The target is a DUF4189 domain-containing protein from Stenotrophomonas maltophilia.

Target sequence: MSTGVWQRRWGAIAQDVSPREPGSYRPRGAAVSQKSKRVARSLAVDACRSDGGQKCEVWIAFRDQCVAIADPVGTLAPGATSVVRTAGSEVLARSGATRECREKLGQACEIAYSGCSLP

Starting antibody Fv, each chain numbered sequentially: VH: QVQLKQSGAELVRPGASVKLSCKASGYDFEVHALNWLKKRPGQGLEWIARISPIFNSRYYNENFKDKATLTAEKSSSNVYMQLSSLTSEDSAVYFCARNFVSREDGPYFGLDVWGTGTTVTVSS VL: DIVMTQSQKFMSTSGGDRVSITCKTSQNRGNRVAWFQQKPGQSPKLLIYSTSKRHTGVSDRFTGSGSGTEFIFTISYAQSEDLADYFCHQRYGPYITFGAGTKLELK

Folding the sequences together gives this model.
């Protein structure tokens, strides 16, 4: 009660949810190591808008974890989308996102972003 | 408060390369994408490229894909642009500028904070 | 590329008059056009965004209007500090283009 400790352990990813042509660029934003969920979400949306997003919405919020986004590479199959994964380490988040992206889409994928919100 | 500090003037030979820097301060470096622009006397502004520091994603004007390379150093809040194979047509003032974000109006942005510019002179 | 055309390369003012600058776009941009001012030896300054919205600190003497493919920037009462280059600007995704500019000069 006499003392409190602020932890910067929240993160969020936002993306533009506006309709887009298949294969076109989709703006995104990220924030990590924030004191609260609300701040993380707000900063992620701001970053998405700065990236050119028209209708930015939080895609995922996370705490005490790392996150990675994998993008499909090359000619896109119909319905191809990016994959986001969280894990206890950046290595695991990256490998998990890449694997899920390749399995789900049946094509090459690469990491577009990774970051951590750890205590 | 919010500012973009650019590296100093460069005098270079044709065929050489130059690396310009843009250091951000006073705001969350990762939130705002940074752009590089070219201004030659008597001509309008040309957009060269953009980098998002969070994603290290880069988008180039087709006319500059073989000329410019952007990188970011998050730890120092620096963005760099390397210009290669310089010719007299590369002599210009180069600006960095960040995307403006307005929550009320959505994504309709200008470039709200500009660096002071870096003059590059290519002389034979 | 989305081409932005400012048909007036130069305009003159003797002060106190209304100045209007037109920008045409090669594709419909809705209201997604901005206007910049650049004085000699200075960096550009954002004046108007989303066609008609003034950026913070910008005088109400500066206004913008238009839609679709034609946009107009207006200075109500031109003053000596308004002598500058004026550029229209648009952004589509990450890609940016500018008009060639209109130079406002003293008559």
């Amino acid at each position: 009660m006499s003392t409190g400790v602020w932890q910067r352990r929240w993160g969020a990813i936002a993306q533009d949810v506006s309709p887009r042509e298949p294969g076109s660029y989709r703006p995104r934003g990220a924030a990590v190591s924030q004191k609260s969920k609300r701040v993380a979400r707000s900063l992620a949306v701001d970053a998405c808008r700065s990236d050119g997003g028209q209708k930015c919405e939080v895609w995922i919020a996370f705490r005490d974890q790392c996150v990675a986004i994998a993008d499909p590479v090359g000619t896109l199959a119909p319905g191809a989308t990016s994959v986001v994964r969280t894990a206890g380490s950046e290595v695991l988040a990256r490998s998990g996102a890449t694997r899920e992206c390749r399995e789900k889409l049946g094509q090459a994928c690469e990491i577009a972003y990774s970051g951590c919100s750890l205590p | 408060q919010v500012q973009l500090k650019q590296s100093g003037a460069e005098l270079v030979r044709p065929g050489a390369s130059v690396k310009l820097s843009c250091k951000a301060s006073g705001y969350d470096f990762e939130v705002h994408a940074l752009n590089w622009l070219k201004k030659r006397p008597g001509q309008g502004l040309e957009w060269i490229a953009r980098i998002s520091p969070i994603f290290n994603s880069r988008y180039y004007n087709e006319n500059f894909k073989d000329k410019a390379t952007l990188t970011a150093e998050k730890s120092s809040s620096n963005v760099y642009m390397q210009l290669s194979s310089l010719t007299s047509e590369d002599s210009a003032v180069y600006f960095c500028a960040r995307n403006f974000v307005s929550r009320e109006d959505g994504p309709y942005f200008g470039l709200d904070v500009w660096g002071t510019g870096t003059t590059v002179t290519v002389s034979s | 590329d989305i081409v932005m055309t400012q048909s007036q390369k130069f305009m003159s003012t003797s002060g106190g008059d209304r100045v209007s600058i037109t920008c045409k776009t090669s594709q419909n941009r809705g209201n997604r056009v901005a206007w910049f001012q650049q004085k000699p030896g200075q960096s550009p300054k954002l004046l108007i965004y989303s066609t008609s919205k003034r950026h913070t600190g910008v005088s109400d003497r500066f206004t913008g209007s238009g839609s679709g493919t034609e946009f107009i920037f207006t200075i109500s009462y031109a003053q000596s500090e308004d002598l500058a280059d004026y550029f229209c600007h648009q952004r589509y995704g990450p890609y940016i283009t500018f008009g060639a500019g209109t130079k406002l000069e003293l008559k």

All structures and binding effects here are computed predictions, not measurements.

Problem. If the starting design acquires heavy D28T/F55M, which way would predicted binding move?

Solution. Upward, most likely, and this becomes the working design. The start has no reliable docking position, but now heavy Met55 in CDR-H2 lies against target Arg28, Gly29 and Tyr113. Its flexible chain may fit there better than a rigid ring. Heavy Thr28 makes no lasting contact, though either mutation could contribute.

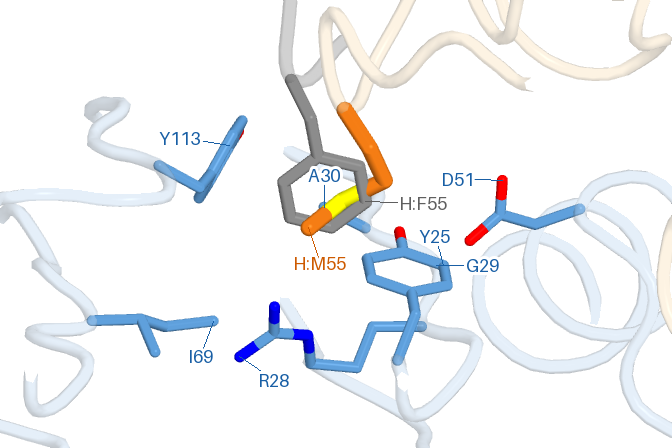
Heavy F55M near target Arg28, Gly29 and Tyr113, with the old side chain gray, the new orange and target residues blue. Only one of the repeated predictions is pictured each time, with dashes for its possible hydrogen bonds; some don't hold up in repeat predictions, and the text doesn't count them.

Problem. What is the binding outcome of heavy Y59F/N99Y/F109Y?

Solution. A predicted improvement, which is kept. Heavy Phe59 still rests on target Tyr25, heavy Tyr99 gives up a hydrogen bond to the target Ser50 backbone, and heavy 109 remains unengaged. Elsewhere, heavy Ser52 gains a hydrogen bond to target Asp51. That may help, since the mutated residues' own contacts do not explain the gain.

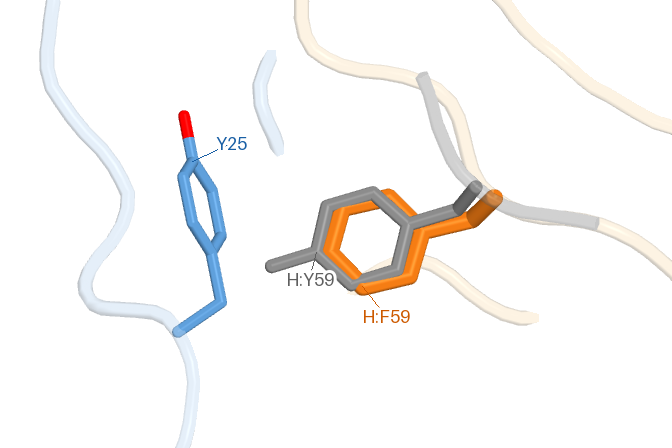
Heavy Y59F beside target Tyr25.

Problem. Is complex formation favoured or disfavoured by heavy A33N/I54V with light I96S?

Solution. Neither, by prediction, so the working design stays. Heavy Asn33 adds hydrogen bonds to target Ser50, but heavy Ser52 loses target Asp51, perhaps cancelling the benefit. Heavy Val54 covers target Ala30 and Tyr113 as isoleucine does, and light 96 stays off the target.

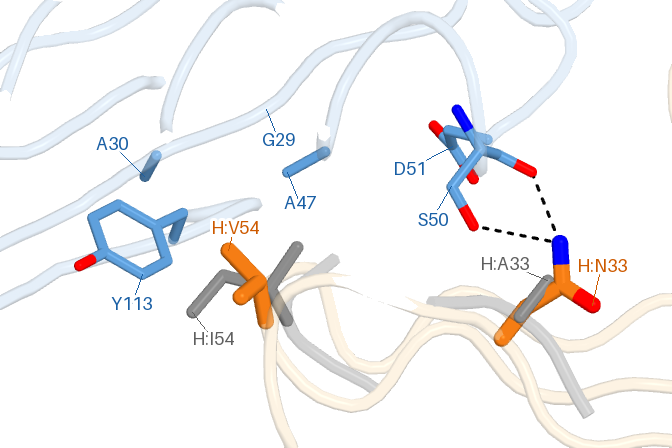
Heavy A33N/I54V near target Ala30, Ser50, Asp51 and Tyr113.

Problem. True or false: heavy R50N/S57I strengthens binding.

Solution. False; predicted binding is far weaker, and the step is rejected. The complex no longer models reliably. Neutral asparagine cannot reproduce the salt bridge from heavy Arg50 to target Asp51, nor isoleucine the hydrogen bonds from heavy Ser57 to target Tyr25 and Asp51. Either loss could matter.

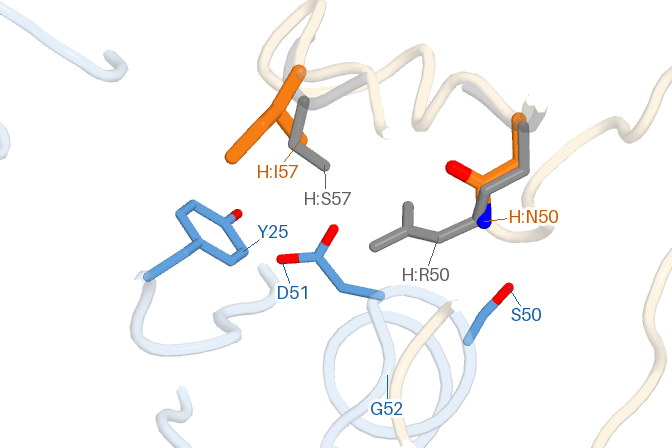
Heavy R50N/S57I laid onto the working design's pose, near target Tyr25 and Asp51.

Problem. Suppose the working design acquires heavy R50G/M55F and light R32G. Where would binding move?

Solution. Sharply downward in the prediction, so these are dropped. No dependable pose remains. The step removes the heavy Arg50 bridge to target Asp51 and the light Arg32 hydrogen bond to target Gln54, while restoring the starting ring at heavy 55. Their effects cannot be separated.

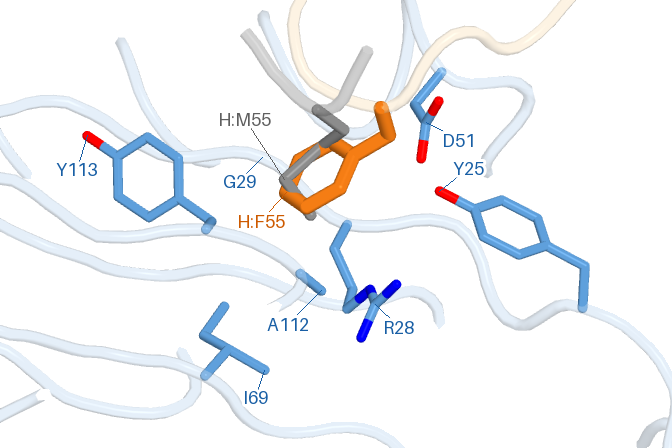
Heavy M55F near target Arg28, Asp51 and Tyr113.

Problem. What happens to binding with heavy A33T/S57K/F59Y?

Solution. No meaningful shift is predicted, and nothing is kept. Heavy Thr33 adds bonding and packing at target Ser50, whereas heavy Lys57 loses serine's hold on target Tyr25 and Asp51. Heavy Tyr59 still meets target Tyr25. Gains and losses plausibly balance, and heavy Ser57 appears replaceable here.

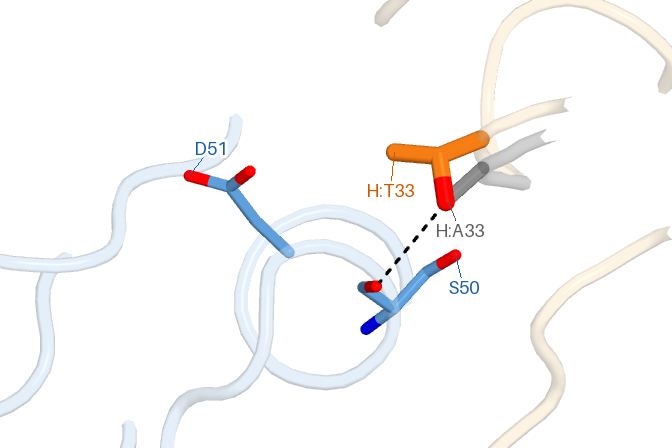
Heavy A33T beside target Ser50 and Asp51.

Problem. Does heavy S52D with light R91M/Y92P favour or disfavour complex formation?

Solution. It is strongly disfavoured in the model, which finds no convincing pose, and the step is discarded. Heavy Asp52 would put a negative charge where serine bonds to target Asp51, probably causing repulsion. In CDR-L3, methionine lacks the polar tip of light Arg91, a residue that bonds to the target Arg49 backbone, and proline may distort the loop.

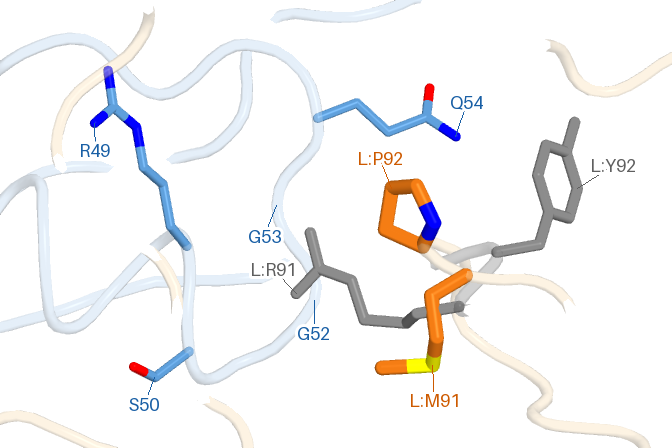
Light R91M/Y92P near target Arg49, Gly52 and Gln54.

Problem. True or false: heavy R50Q/S52R tightens binding.

Solution. False; computed binding falls steeply, and the working design stands. Both original residues engage target Asp51, and with them replaced the docking becomes uncertain. Moving the positive charge to heavy 52 does not compensate, perhaps because arginine is too large for serine's place.

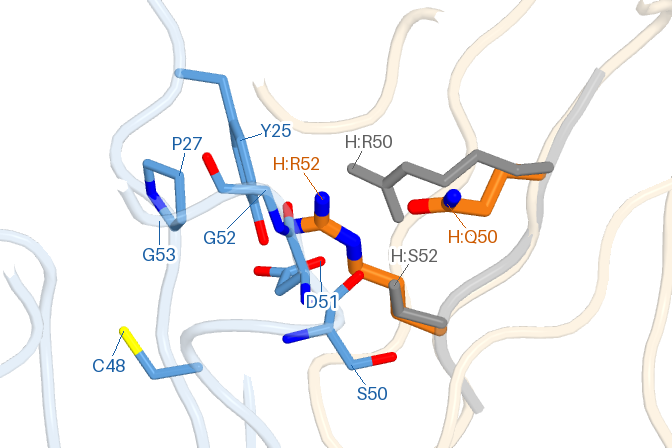
Heavy R50Q/S52R laid onto the working design's pose, around target Ser50 and Asp51.

Problem. Were the working design to gain heavy A33K/R50S/V101A, which direction would binding take?

Solution. Far downward, the prediction says, with no settled pose, so the step is rejected. The salt bridge to target Asp51 goes, lysine may crowd the spot where the heavy 33 backbone bonds to target Ser50, and alanine offers less surface to target Arg49 and Ser50. No single cause is isolated.

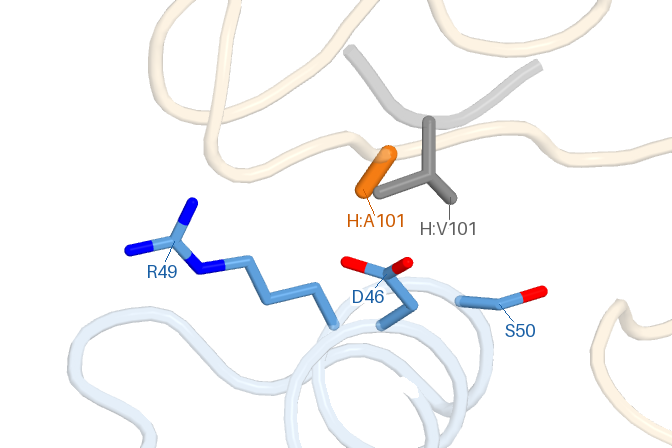
Heavy V101A near target Asp46, Arg49 and Ser50.

Problem. What is the binding outcome of heavy R103F with light R91A/P94G?

Solution. A large predicted reduction, and the mutations are dropped. Heavy Arg103 in CDR-H3 forms a salt bridge with target Asp46 and a hydrogen bond with target Ser42, neither of which a phenyl ring can supply. Removing light Arg91 and loosening its loop with glycine may also explain why no clear pose emerges.

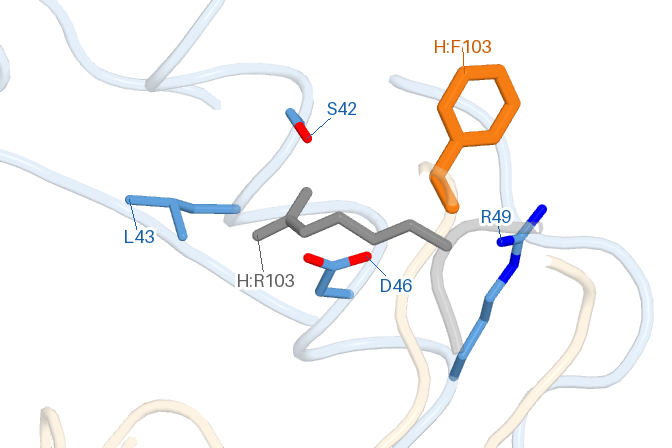
Heavy R103F near target Ser42 and Asp46.

Problem. Is complex formation favoured or disfavoured by heavy I54V/P107G?

Solution. Favoured, by prediction, and both mutations are carried forward. Heavy Val54 retains the packing on target Ala30 and Tyr113, and heavy 107 has no stable contact before or after. The contacts leave the gain unexplained, though glycine might let CDR-H3 settle more comfortably.

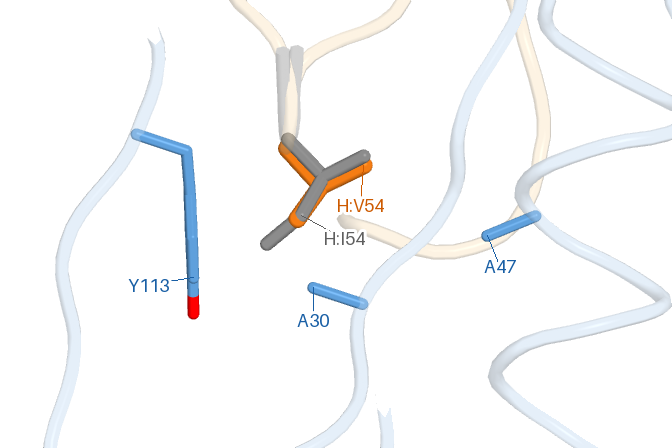
Heavy I54V near target Ala30, Ala47 and Tyr113.

Problem. True or false: heavy A33K/V101I/Y109R strengthens binding.

Solution. False; modelled binding is much weaker, the pose is unresolved, and the step is discarded. Heavy Ala33 and Val101 both sit against target Ser50, so larger replacements may clash, while heavy Tyr109 has no steady contact to lose. Lysine at heavy 33 is again suspect, though never tested alone.

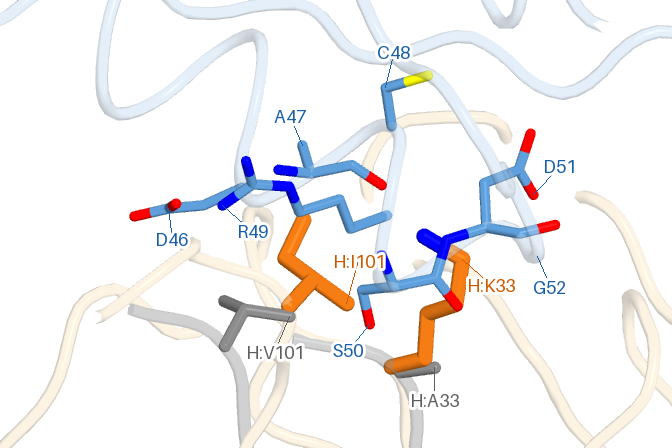
Heavy A33K/V101I laid onto the working design's pose, near target Arg49, Ser50 and Asp51.

Problem. If heavy V101A/G106L/Y109W enters the working design, where would binding go?

Solution. Probably nowhere; the prediction stays flat and nothing is kept. Heavy Ala101 still reaches target Arg49 and Ser50, and the other two positions remain out of contact. This suggests that V101A is not the main problem in heavy A33K/R50S/V101A.

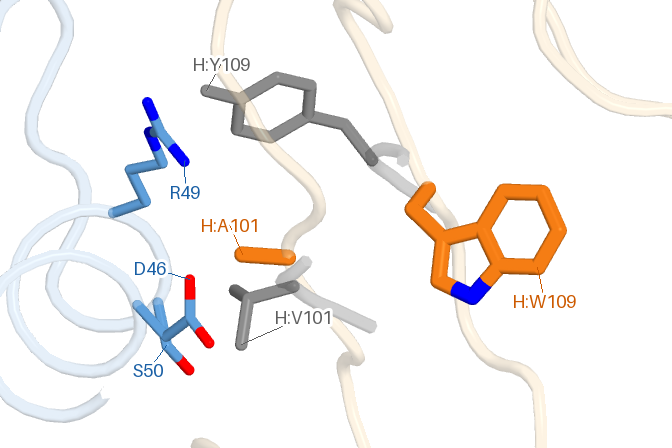
Heavy V101A/Y109W with target Asp46, Arg49 and Ser50.

Problem. What does heavy A33N/L34V/Y99V do to binding?

Solution. It brings a predicted improvement and gives a new working design. Heavy Asn33 keeps its hold on target Ser50 and adds a hydrogen bond to target Asp51, where heavy Arg50 now retains only its salt bridge. Compact heavy Val99 nestles against target Ser50, which tyrosine only grazes, while heavy Val34 makes no lasting contact. Since the earlier step containing A33N is neutral, its surroundings may matter.

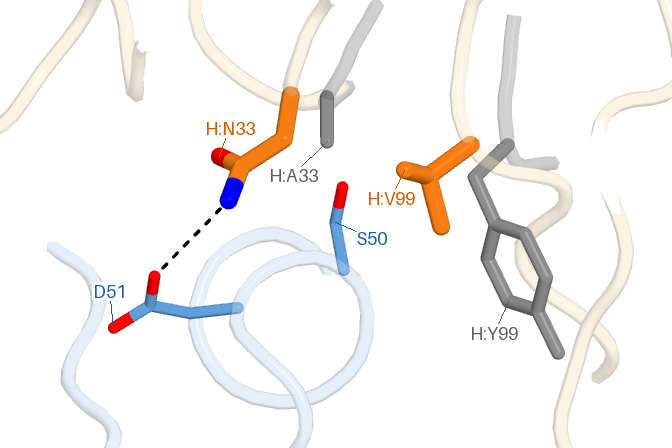
Heavy A33N/Y99V beside target Ser50 and Asp51.

Problem. Does heavy R50Q/F59Y/Y108L favour or disfavour the complex?

Solution. Neither; predicted formation is essentially unaffected, and the working design stays. Heavy Gln50 loses the salt bridge, but heavy Tyr59 hydrogen bonds to target Asp51 and Tyr25. Heavy 108 is unengaged either way. Heavy Arg50 is therefore replaceable here, possibly because heavy Tyr59 and Asn33 satisfy the target's carboxylate.

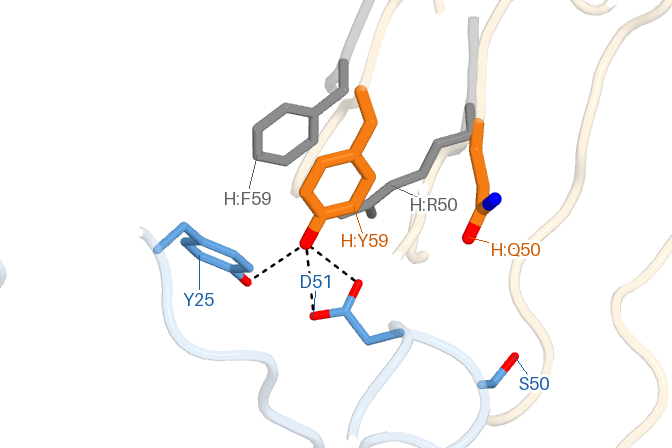
Heavy R50Q/F59Y near target Tyr25, Ser50 and Asp51.

Problem. True or false: heavy V99M/V101T/S102T improves binding.

Solution. False; binding is predicted to weaken greatly, and the step is rejected. Heavy Met99 only brushes target Ser50, heavy Thr101 loses packing on target Asp46, and heavy Asn33 loses its bond to target Asp51. New hydrogen bonds, including one from the heavy Thr102 backbone to target Arg49, apparently cannot offset the poorer fit.

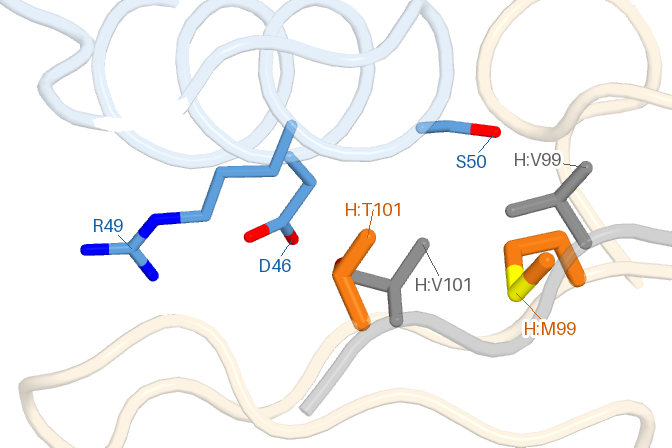
Heavy V99M/V101T near target Asp46, Arg49 and Ser50.

Problem. With heavy E30L/S102N and light I96S added, which way would binding move?

Solution. Upward, the model expects, and the mutations are kept. Heavy Leu30 makes a new, glancing contact with target Ala47, heavy Asn102 loses a faint one with target Arg49, and light Ser96 stays clear. These contacts explain little, although removing glutamate near a helix bearing acidic residues might ease repulsion.

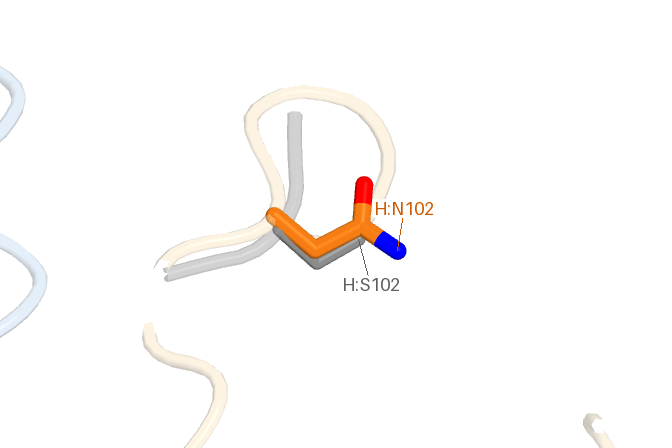
Heavy S102N, with no target residue near enough to draw.

This last working design is the best overall, with a confidently modelled interface and far better predicted binding than the start.

Final sequence: VH: QVQLKQSGAELVRPGASVKLSCKASGYTFLVHNVNWLKKRPGQGLEWIARISPVMNSRFYNENFKDKATLTAEKSSSNVYMQLSSLTSEDSAVYFCARVFVNREDGGYYGLDVWGTGTTVTVSS VL: DIVMTQSQKFMSTSGGDRVSITCKTSQNRGNRVAWFQQKPGQSPKLLIYSTSKRHTGVSDRFTGSGSGTEFIFTISYAQSEDLADYFCHQRYGPYSTFGAGTKLELK

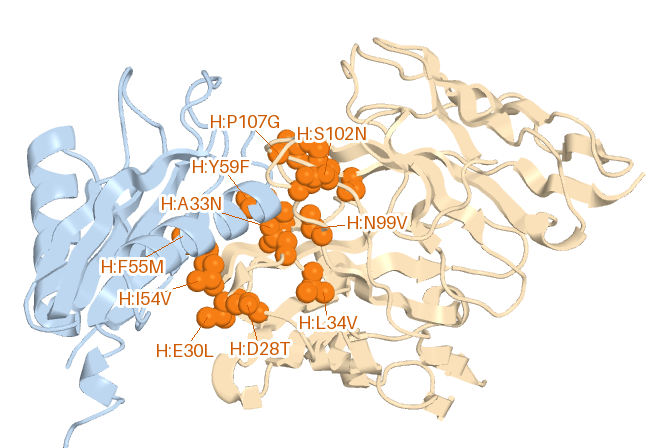
The final complex, with the target pale blue, the binder pale orange and side chains that differ from the start as orange spheres.

The predictions favour a binder that grips the target helix from Ser42 to Asp51. Its acids want positive or hydrogen-bonding partners: heavy Arg103 for target Asp46, and heavy Asn33 and Arg50 for target Asp51, with heavy Gln50 plus Tyr59 a tolerated alternative. Compact nonpolar side chains at heavy 99 and 101 suit the close approach to target Ser50.

Beside the helix, the favoured design places heavy Val54 on target Ala30, flexible heavy Met55 on target Arg28, Gly29 and Tyr113, and an aromatic ring at heavy 59 on target Tyr25. Light Arg32 meets target Gln54, and light Arg91 bonds to the helix backbone.

Although the mutations come in groups, the predictions argue against lysine at heavy 33, charged replacements at heavy 52, the heavy Met99/Thr101/Thr102 combination, and removing interface arginines without giving their target partners something else to hold.